The target is an acyl-CoA thioesterase from Actinomycetes.

Target sequence: MEWIDTDAAGIYHNTTVVRFAEAAEAELMRRYDIPGYFPVAPRVRYEVEFEASIRFGEEVETRVELIRLGRSSMTFGFEVWRSTEDGKPDRRAARGSYVTVHVPDKETGGSAPWPAAWRAALDAAGAAGRAEPDGASAH

Starting antibody Fv, heavy (HC) and light (LC) chains each numbered sequentially: VH: QVQLVQSGAEVKKPGSSVKVSCKASGYSSDFYYINWVRQAPGQGLEWMGRVLLYNGATDYAEKFKKRVTITADKSTSTAYMELSSLRSEDTAVYYCARQLKFEGYLDYWGQGTLVTVSS VL: EIVLTQSPDFQSVTPKEKVTITCSANSALNSVYWYQQKPDQSPKLWVHGNGKLASGVPSRFSGSGSGTDFTLTINSLEAEDAATYYCHHDSETSTTFGGGTKVEIK

In silico complex, binder last:
């Protein structure tokens, strides 16, 4: 945990929860062997609901899940939990979601489908919850 | 289009049980709760409990904890609410409502299921 | 246990006038959500947390408040706004609603 993210009263800044979520996202992408993800995946929308403050020195647990894998975007959900007693998270400090978009070349801008290999790795691992089932479809 | 469709109205005798279904469609993931909220005639909204479709985890209102069972069938995107030991006071419209796991609000609601408990 | 107390229970208001509905919590909350329900219909999400209006909600509606006191305001009441409004808070393991406020056209 980075100390630079607290204010003078020892309360973490609102932007610190974004860093917590992205750290957990980075671990997810490393786990599924998706190198080079972050430089091509700008964050385009965050929605965060703050429910309690996080004080300097408190332990946090960040839970991140890929909740939607789109053609050129991903939506992540997250929760940040803090400990209020001996190491067990018992208070949700924040919850929210955010969206990343595949922009393979920042200079030209514009979105593109995620690489097929990345989609295959994420699908095989079940990283996103299941897309809506369509098993009775004639397709 | 996200849609929640509930099973039809029921008439029940005191002491029996009722099971109401709620089928969700138009979703791209399983990371949502189906909440059950009832409304007696002329009364307000009363939360009963919810189930997370992804893993079947439940939360129950203390008032209903001993009489209600909420389940989910992930393969059909359907939640069920079963209320046992029915009394006349259980006469109400029973709603299901979706809550995305990482949001606090109930964004889509079913049409409601009238359950009438009478001798 | 979070308890939400809405006030007033009932309001009859002349068209074009301002409507104020309050929701008071028994402990501090960051936000509440609001729902509109018309007779014989399901409730509809009306206001997100932090005062964001749900899709299709007219701009004459606003939600505000923090701590223990929250307000839904209709700046200039229209006939289609006659309905019952509920506040709502969601916690880690439970959810709760206020008792509702019925708004009628005088």
């Amino acid at each position: 945990m980075e100390w630079i993210d607290t204010d003078a009263a020892g309360i973490y800044h609102n932007t610190t929860v974004v860093r917590f979520a992205e750290a957990a996202e980075a671990e997810l992408m490393r786990r599924y062997d998706i190198p080079g993800y972050f430089p091509v995946a700008p964050r385009v929308r965050y929605e965060v609901e703050f429910e309690a403050s996080i004080r300097f020195g408190e332990e946090v647990e960040t839970r991140v899940e890929l909740i939607r894998l789109g053609r050129s975007s991903m939506t992540f959900g997250f929760e940040v939990w803090r400990s209020t007693e001996d190491g067990k998270p018992d208070r949700r400090a924040a919850r929210g979601s955010y969206v990343t978009v595949h922009v393979p070349d920042k200079e030209t801008g514009g979105s593109a489908p995620w690489p097929a290999a990345w989609r295959a790795a994420l699908d095989a691992a079940g990283a996103a919850g299941r897309a809506e089932p369509d098993g009775a479809s004639a397709h | 289009q996200v849609q929640l469709v509930q099973s039809g109205a029921e008439v029940k005798k005191p002491g029996s049980s009722v099971k109401v279904s709620c089928k969700a469609s138009g979703y791209s993931s399983d990371f949502y709760y189906i909440n059950w909220v009832r409304q007696a005639p002329g009364q307000g909204l009363e939360w009963m409990g919810r189930v997370l479709l992804y893993n079947g985890a439940t939360d129950y209102a203390e008032k209903f904890k001993k009489r209600v069972t909420i389940t989910a069938d992930k393969s059909t995107s359907t939640a069920y609410m079963e209320l046992s030991s029915l009394r006349s006071e259980d006469t109400a419209v029973y709603y299901c409502a979706r809550q995305l796991k990482f949001e606090g609000y109930l964004d889509y609601w079913g049409q409601g299921t009238l359950v009438t408990v009478s001798s | 246990e979070i308890v939400l107390t809405q006030s007033p229970d009932f309001q009859s208001v002349t068209p074009k006038e301002k409507v104020t509905i309050t929701c008071s919590a028994n402990s501090a909350l960051n936000s509440v959500y609001w729902y509109q329900q018309k007779p014989d219909q399901s409730p509809k999400l009306w206001v997100h947390g932090n005062g964001k209006l749900a899709s299709g909600v007219p701009s004459r509606f606003s939600g505000s408040g923090s701590g223990t006191d929250f307000t839904l305001t209709i700046n200039s009441l229209e006939a289609e706004d006659a309905a019952t409004y509920y506040c709502h808070h969601d916690s880690e393991t439970s959810t709760t609603f206020g008792g509702g406020t019925k708004v009628e056209i005088k």

Every structure and outcome here is a prediction, with no binding measurements behind it.

## Step 1: LC S91K

LC S91, in CDR-L3, only grazes target R92. Lysine here ranks far lower, and the model cannot place the Fv with confidence. Losing such a faint contact does not explain the drop.

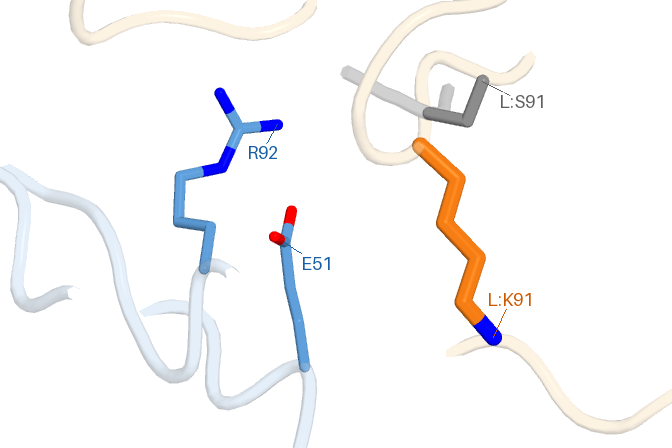
LC S91K near target E51 and R92, with the old side chain gray, the new one orange and target residues blue. Only one of the repeated predictions is pictured each time, with dashes for its possible hydrogen bonds; the text counts only contacts that most of the models share.

## Step 2: HC S29G + LC G49Y + LC S91R + LC E92F

HC S29 hydrogen-bonds to the target I67 backbone, LC G49 has no steady contact, and LC S91 brushes target R92. LC E92 lies near target E51, packs on W81 and R92, salt-bridges R91 and hydrogen-bonds to the R92 backbone. The predicted loss is large, with no reliable pose. Phenylalanine cannot make the glutamate's polar bonds, which may contribute.

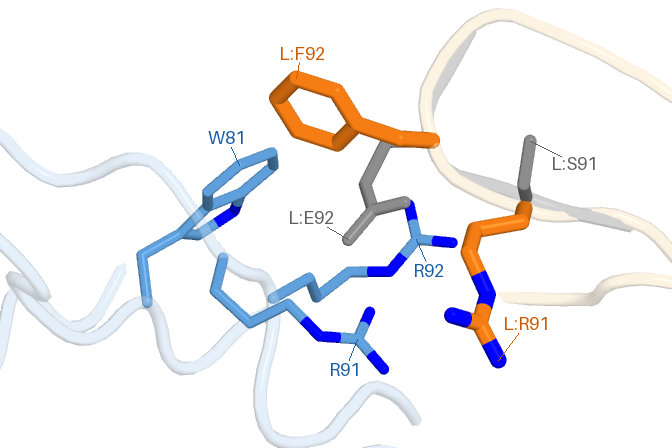
LC E92F and S91R overlaid on the parent's pose, by target W81, R91 and R92.

## Step 3: HC D30G + LC E92D

HC D30 skims target R130, while LC E92 engages target W81, R91 and R92. The variant ranks about level, and the parent stays. Aspartate keeps the packing, salt bridge and backbone bond, suggesting that a shorter acid suffices. HC G30 has no steady contact, and HC S29 and LC N30 lose their hydrogen bonds.

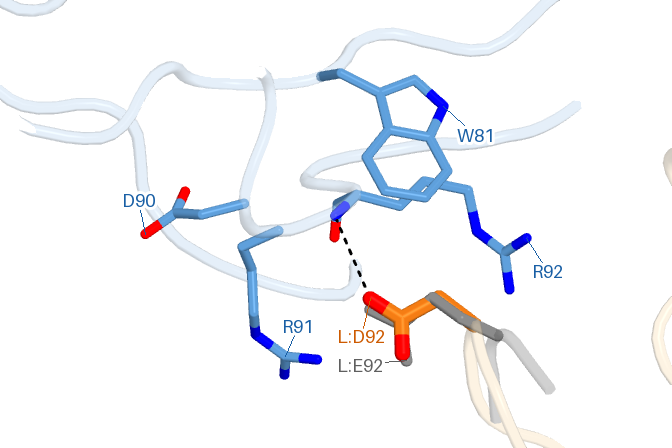
LC E92D with target W81, D90, R91 and R92.

## Step 4: HC S28M + LC Y33F

HC S28 hydrogen-bonds to target R68, and LC Y33 to target E49. The pair is expected to hurt badly, leaving the pose uncertain. Both substitutions remove a bonding hydroxyl, and their effects cannot be separated.

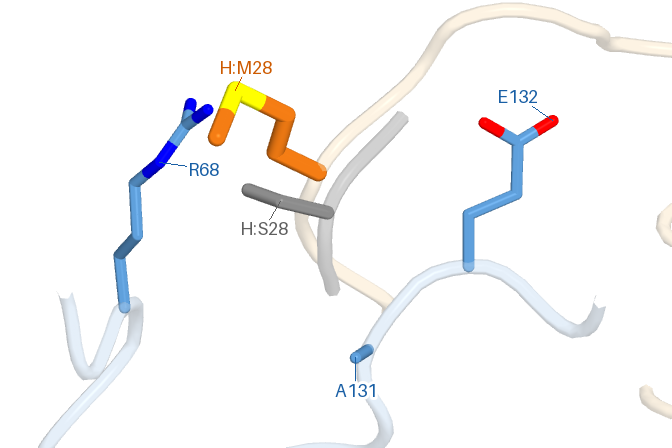
HC S28M overlaid on the parent's pose, near target R68, A131 and E132.

## Step 5: HC Y27I + HC D30N + HC G104F + LC S91R

HC Y27 has no steady partner. The others make glancing contacts: HC D30 with target R130, HC G104 with E49 and R95, and LC S91 with R92. This set ranks far lower and yields no trustworthy complex. A ring replacing glycine could crowd CDR-H3, though any of the four may be responsible.

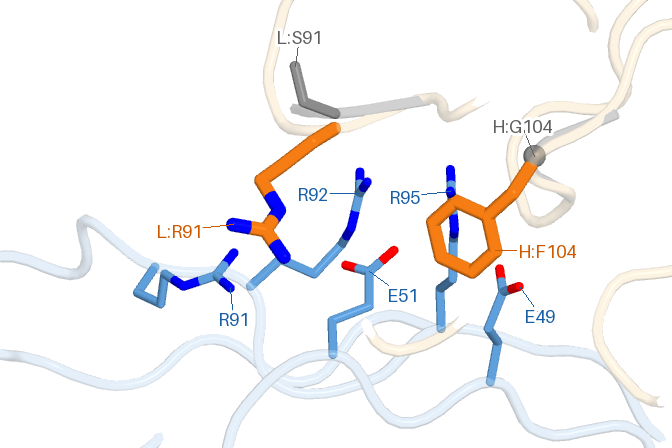
HC G104F and LC S91R overlaid on the parent's pose, among target E49, E51, R91, R92 and R95.

## Step 6: HC Y27L + LC D90N

HC Y27 makes no lasting contact, whereas LC D90 salt-bridges target R95. The change is predicted to diminish binding sharply, and no pose is dependable. Neutralizing the aspartate is a plausible cause, but HC Y27 might also support its own loop.

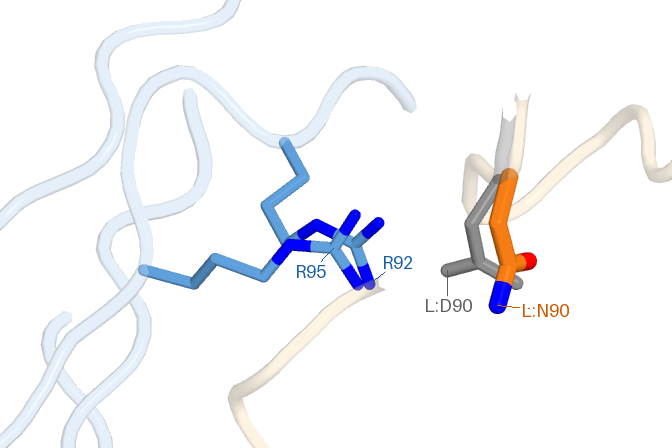
LC D90N overlaid on the parent's pose, beside target R92 and R95.

## Step 7: HC S29I + HC F31L + HC F102I + LC Y33R

HC S29 bonds to the target I67 backbone, and LC Y33 to target E49. HC F31 packs on target E65, I67 and G129, and HC F102 on E65, I67, G77, F78 and E79. A large predicted loss follows, with the placement unresolved. Removing three aromatic rings together probably sacrifices too much packing.

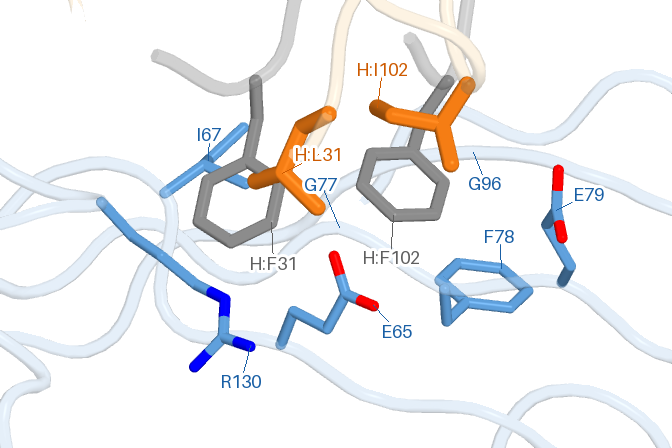
HC F102I and F31L near target E65, I67, G77, F78 and E79.

## Step 8: HC F102Q + LC N30K + LC Y33N + LC E92Q

HC F102 covers the strands around target I67 and F78. LC N30 hydrogen-bonds to the target F50 backbone, LC Y33 to E49, and LC E92 pairs with R91. The variant falls far below the parent and has no convincing pose. Two rings and an acid disappear at once, so no single cause stands out.

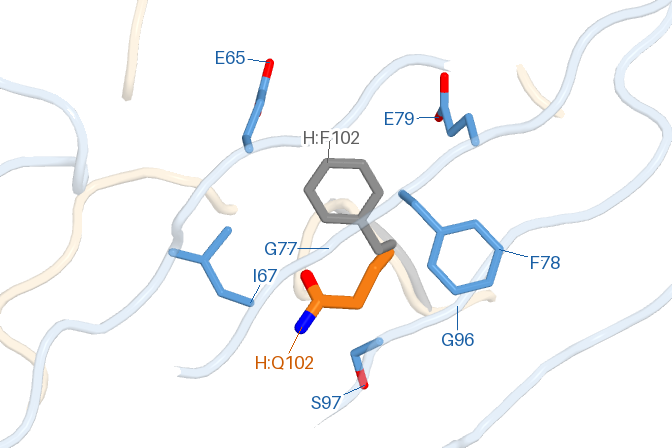
HC F102Q overlaid on the parent's pose, by target E65, I67, F78 and G96.

## Step 9: LC N30G

LC N30, in CDR-L1, hydrogen-bonds to the target F50 backbone. With glycine, predicted binding is essentially unchanged, and the parent is kept. Only a light touch on F50 remains, so that bond appears dispensable.

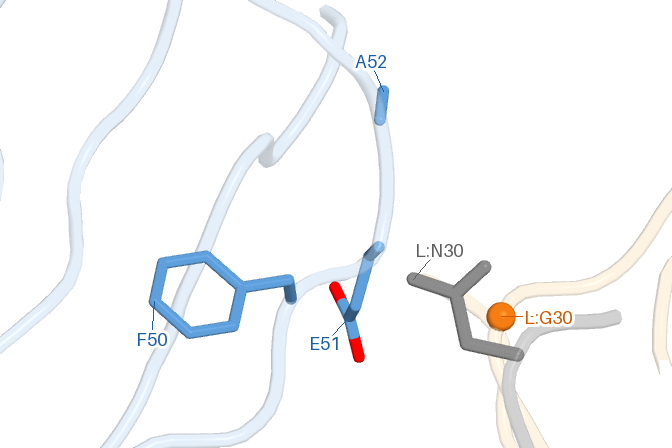
LC N30G beside target F50, E51 and A52.

## Step 10: LC S31Q + LC S91R

LC S31 hydrogen-bonds to target E49, and LC S91 grazes target R92. The pair ranks higher and becomes the parent. LC Q31 packs on target E49, LC N30 packs on E51, and LC D90 adds a salt bridge to R92. LC E92 no longer sits close to the like-charged target E51.

These shifts may outweigh the repulsion between LC R91 and target R91, though neither substitution can take sole credit. Positive charge alone seems not to explain the lysine result in step 1.

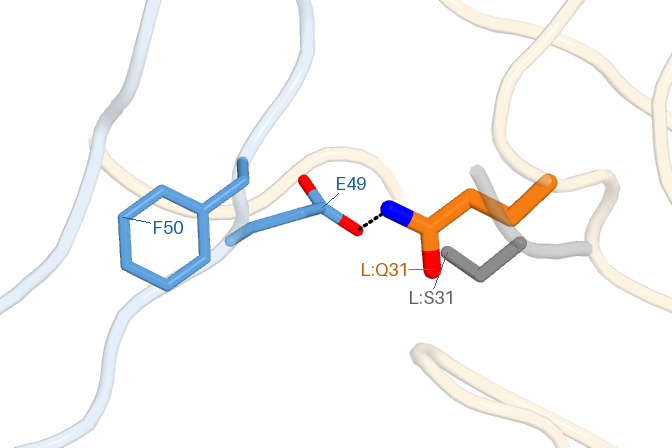
LC S31Q with target E49 and F50.

## Step 11: HC Y54S

HC Y54, in CDR-H2, packs on target M1 in this parent. Serine is expected to hurt greatly, and the complex becomes uncertain. The tyrosine may supply packing or loop support that a small side chain cannot.

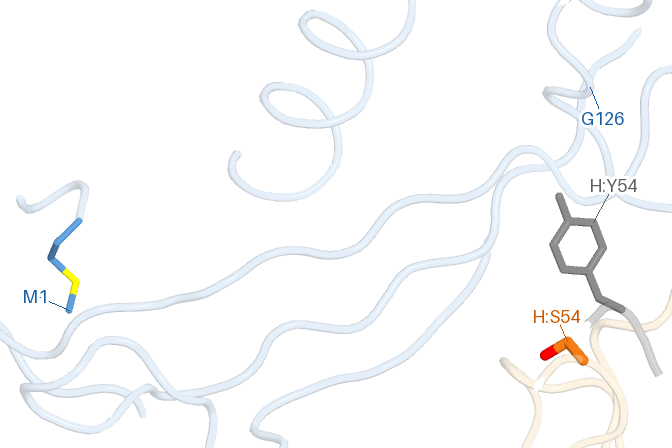
HC Y54S near target M1 and G126.

## Step 12: HC E103F

HC E103, in CDR-H3, sits near the like-charged target E47 and hydrogen-bonds through its backbone to target R95. Phenylalanine is predicted to boost binding and is carried forward. Its ring packs on target E47, E49, G96 and S97. HC F102 gains a backbone-to-backbone bond with target G96, the HC G104 backbone bonds to E49, and HC S28 bonds to R68, while LC Q31 loses its packing.

The substitution likely both relieves repulsion and seats the loop against the strands. Even glutamates offer a ring some surface, through their methylene groups.

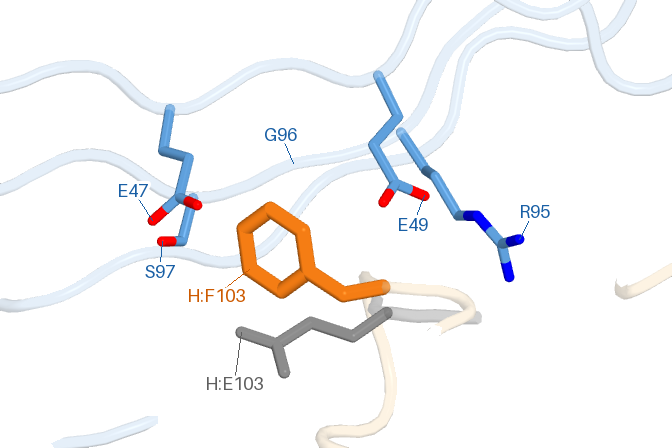
HC E103F among target E47, E49, R95, G96 and S97.

## Step 13: HC S29Y + HC F31M + HC K101H + HC F102K

HC S29 bonds to the target I67 backbone, HC F31 packs on I67, and HC K101 salt-bridges E65. HC F102 fills the patch around target F78 and G96. The result is a steep predicted loss without a credible pose. A charged chain probably suits the phenylalanine's patch poorly, but the other substitutions cloud that reading.

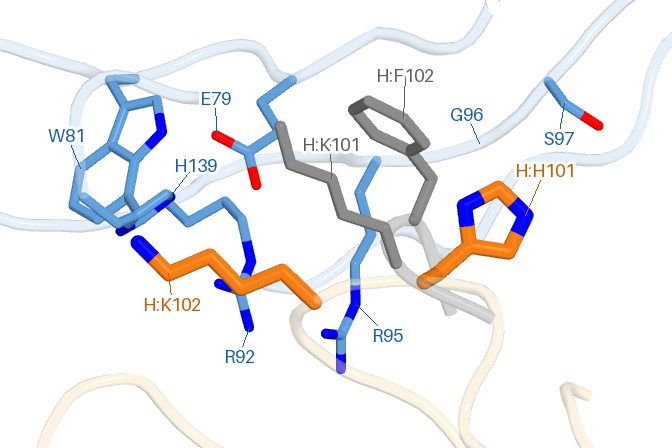
HC F102K and K101H overlaid on the parent's pose, near target E79, W81, R95 and G96.

## Step 14: LC E92V

In this parent, LC E92 packs on target W81 and hydrogen-bonds to the R92 backbone. Valine ranks far lower. It packs on target W81 and R92 but loses the hydrogen bond. LC N30 gains a bond to the target E51 backbone, while HC S28, S29 and K101 lose their polar contacts. Together with step 3, this suggests that the position needs a carboxylate as well as packing.

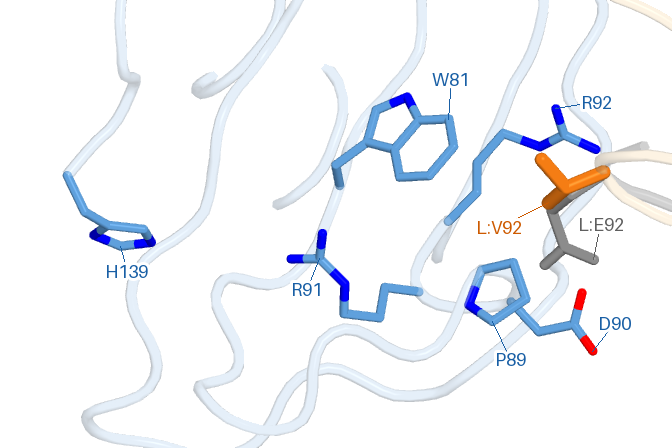
LC E92V by target W81, R91 and R92.

## Step 15: HC Y54F + HC G104I

HC Y54 now packs on target R130, and the HC G104 backbone bonds to target E49. Expected binding drops heavily, with no settled pose. A branched residue could distort CDR-H3 where glycine fits, although the missing tyrosine hydroxyl may matter too.

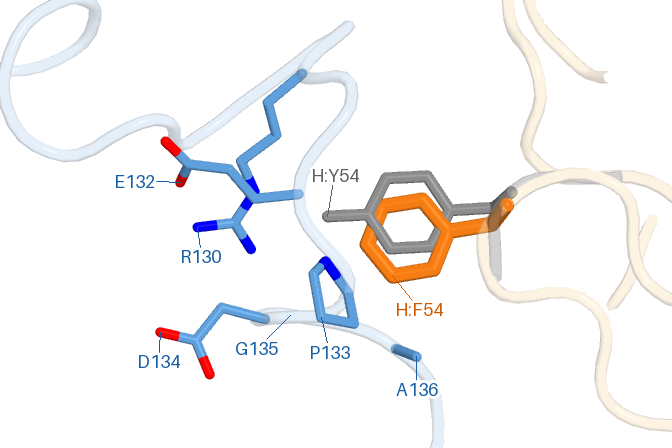
HC Y54F overlaid on the parent's pose, near target R130, E132 and P133.

## Step 16: HC F102W + LC E92N

HC F102 packs on target E65, I67, G77, F78, E79 and G96, also bonding to the G96 backbone. LC E92 holds target W81 and the R92 backbone. The pair ranks much lower. Tryptophan loses target E65, E79 and the backbone bond, asparagine only brushes W81 and R92, and HC S28 and S29 lose their hydrogen bonds. Both replacements seem to fit less well despite resembling the originals.

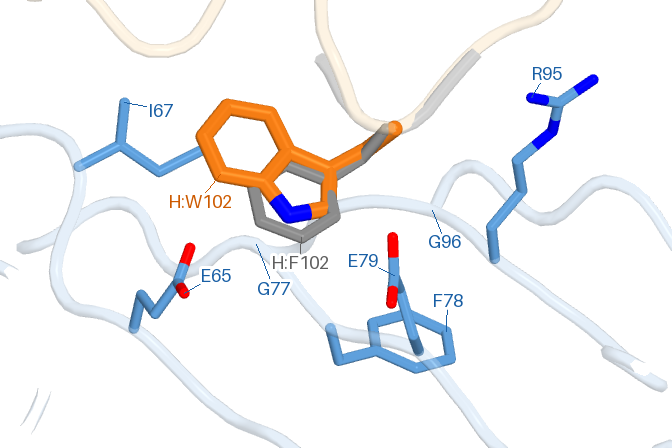
HC F102W with target E65, I67, F78, E79 and G96.

## Step 17: HC S28T + HC L53P + HC L106F + LC N30G

HC S28 hydrogen-bonds to target R68, while HC L53 and L106 have no steady contacts. LC N30 bonds to the target F50 backbone and packs on F50 and E51. The combination brings a predicted gain and is kept.

None of the new HC residues steadily touches the target, and LC G30 only skims F50, but the pose shifts. LC K52 now salt-bridges target E47, LC Q31 packs on E49, and LC E92 packs on R91. Bonds from HC S28, S29, K101 and Y105 are lost. The benefit may be indirect, through loop shape, and cannot be assigned to one substitution.

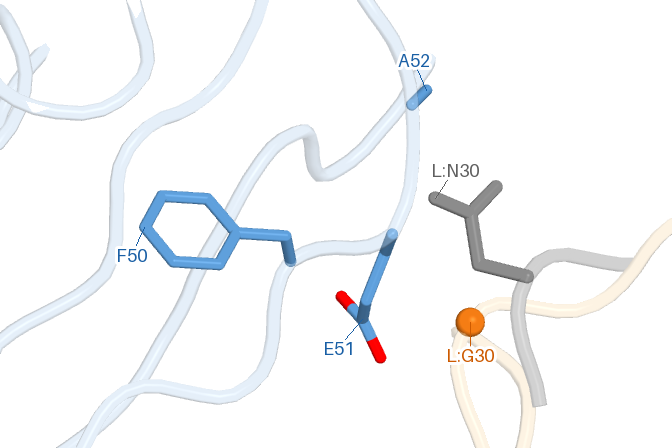
LC N30G near target F50, E51 and A52.

## Final design

The best design ranks far higher than the start and has a confidently predicted interface. It carries HC S28T + L53P + E103F + L106F and LC N30G + S31Q + S91R.

Final sequence: VH: QVQLVQSGAEVKKPGSSVKVSCKASGYTSDFYYINWVRQAPGQGLEWMGRVLPYNGATDYAEKFKKRVTITADKSTSTAYMELSSLRSEDTAVYYCARQLKFFGYFDYWGQGTLVTVSS VL: EIVLTQSPDFQSVTPKEKVTITCSANSALGQVYWYQQKPDQSPKLWVHGNGKLASGVPSRFSGSGSGTDFTLTINSLEAEDAATYYCHHDRETSTTFGGGTKVEIK

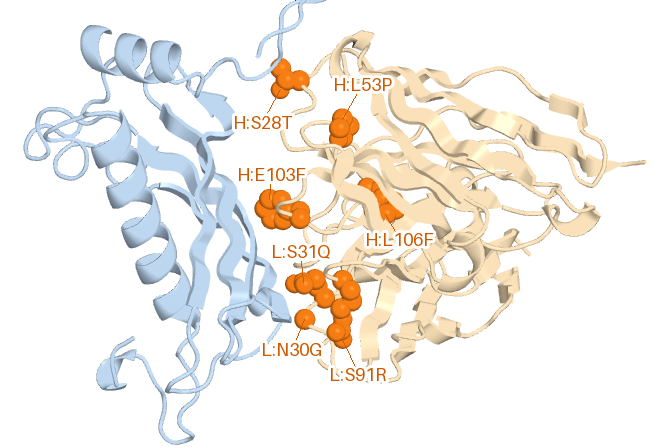
The final complex, with the target pale blue, the binder pale orange and side chains that differ from the start as orange spheres.

## What the target wants

The predictions favor phenylalanines at HC 102 and 103, lying across the target strands from I67 and F78 to G96, E47 and E49. HC F31 adds packing on target E65, and glycine at HC 104 bonds through its backbone to E49. LC Y33 and Q31 also meet target E49, LC N50 bonds to the V48 backbone, and LC K52 complements E47. Acids at LC 90 and 92 suit target R91, R92 and R95, with aspartate apparently acceptable at 92. LC N30 and the HC S28 and S29 hydrogen bonds look expendable.

The predictions disfavor an acid at HC 103, valine at LC 92, lysine at LC 91 and serine at HC 54. Replacing HC F102, HC G104, LC Y33 or LC D90 also looks risky, though that evidence comes only from combined substitutions.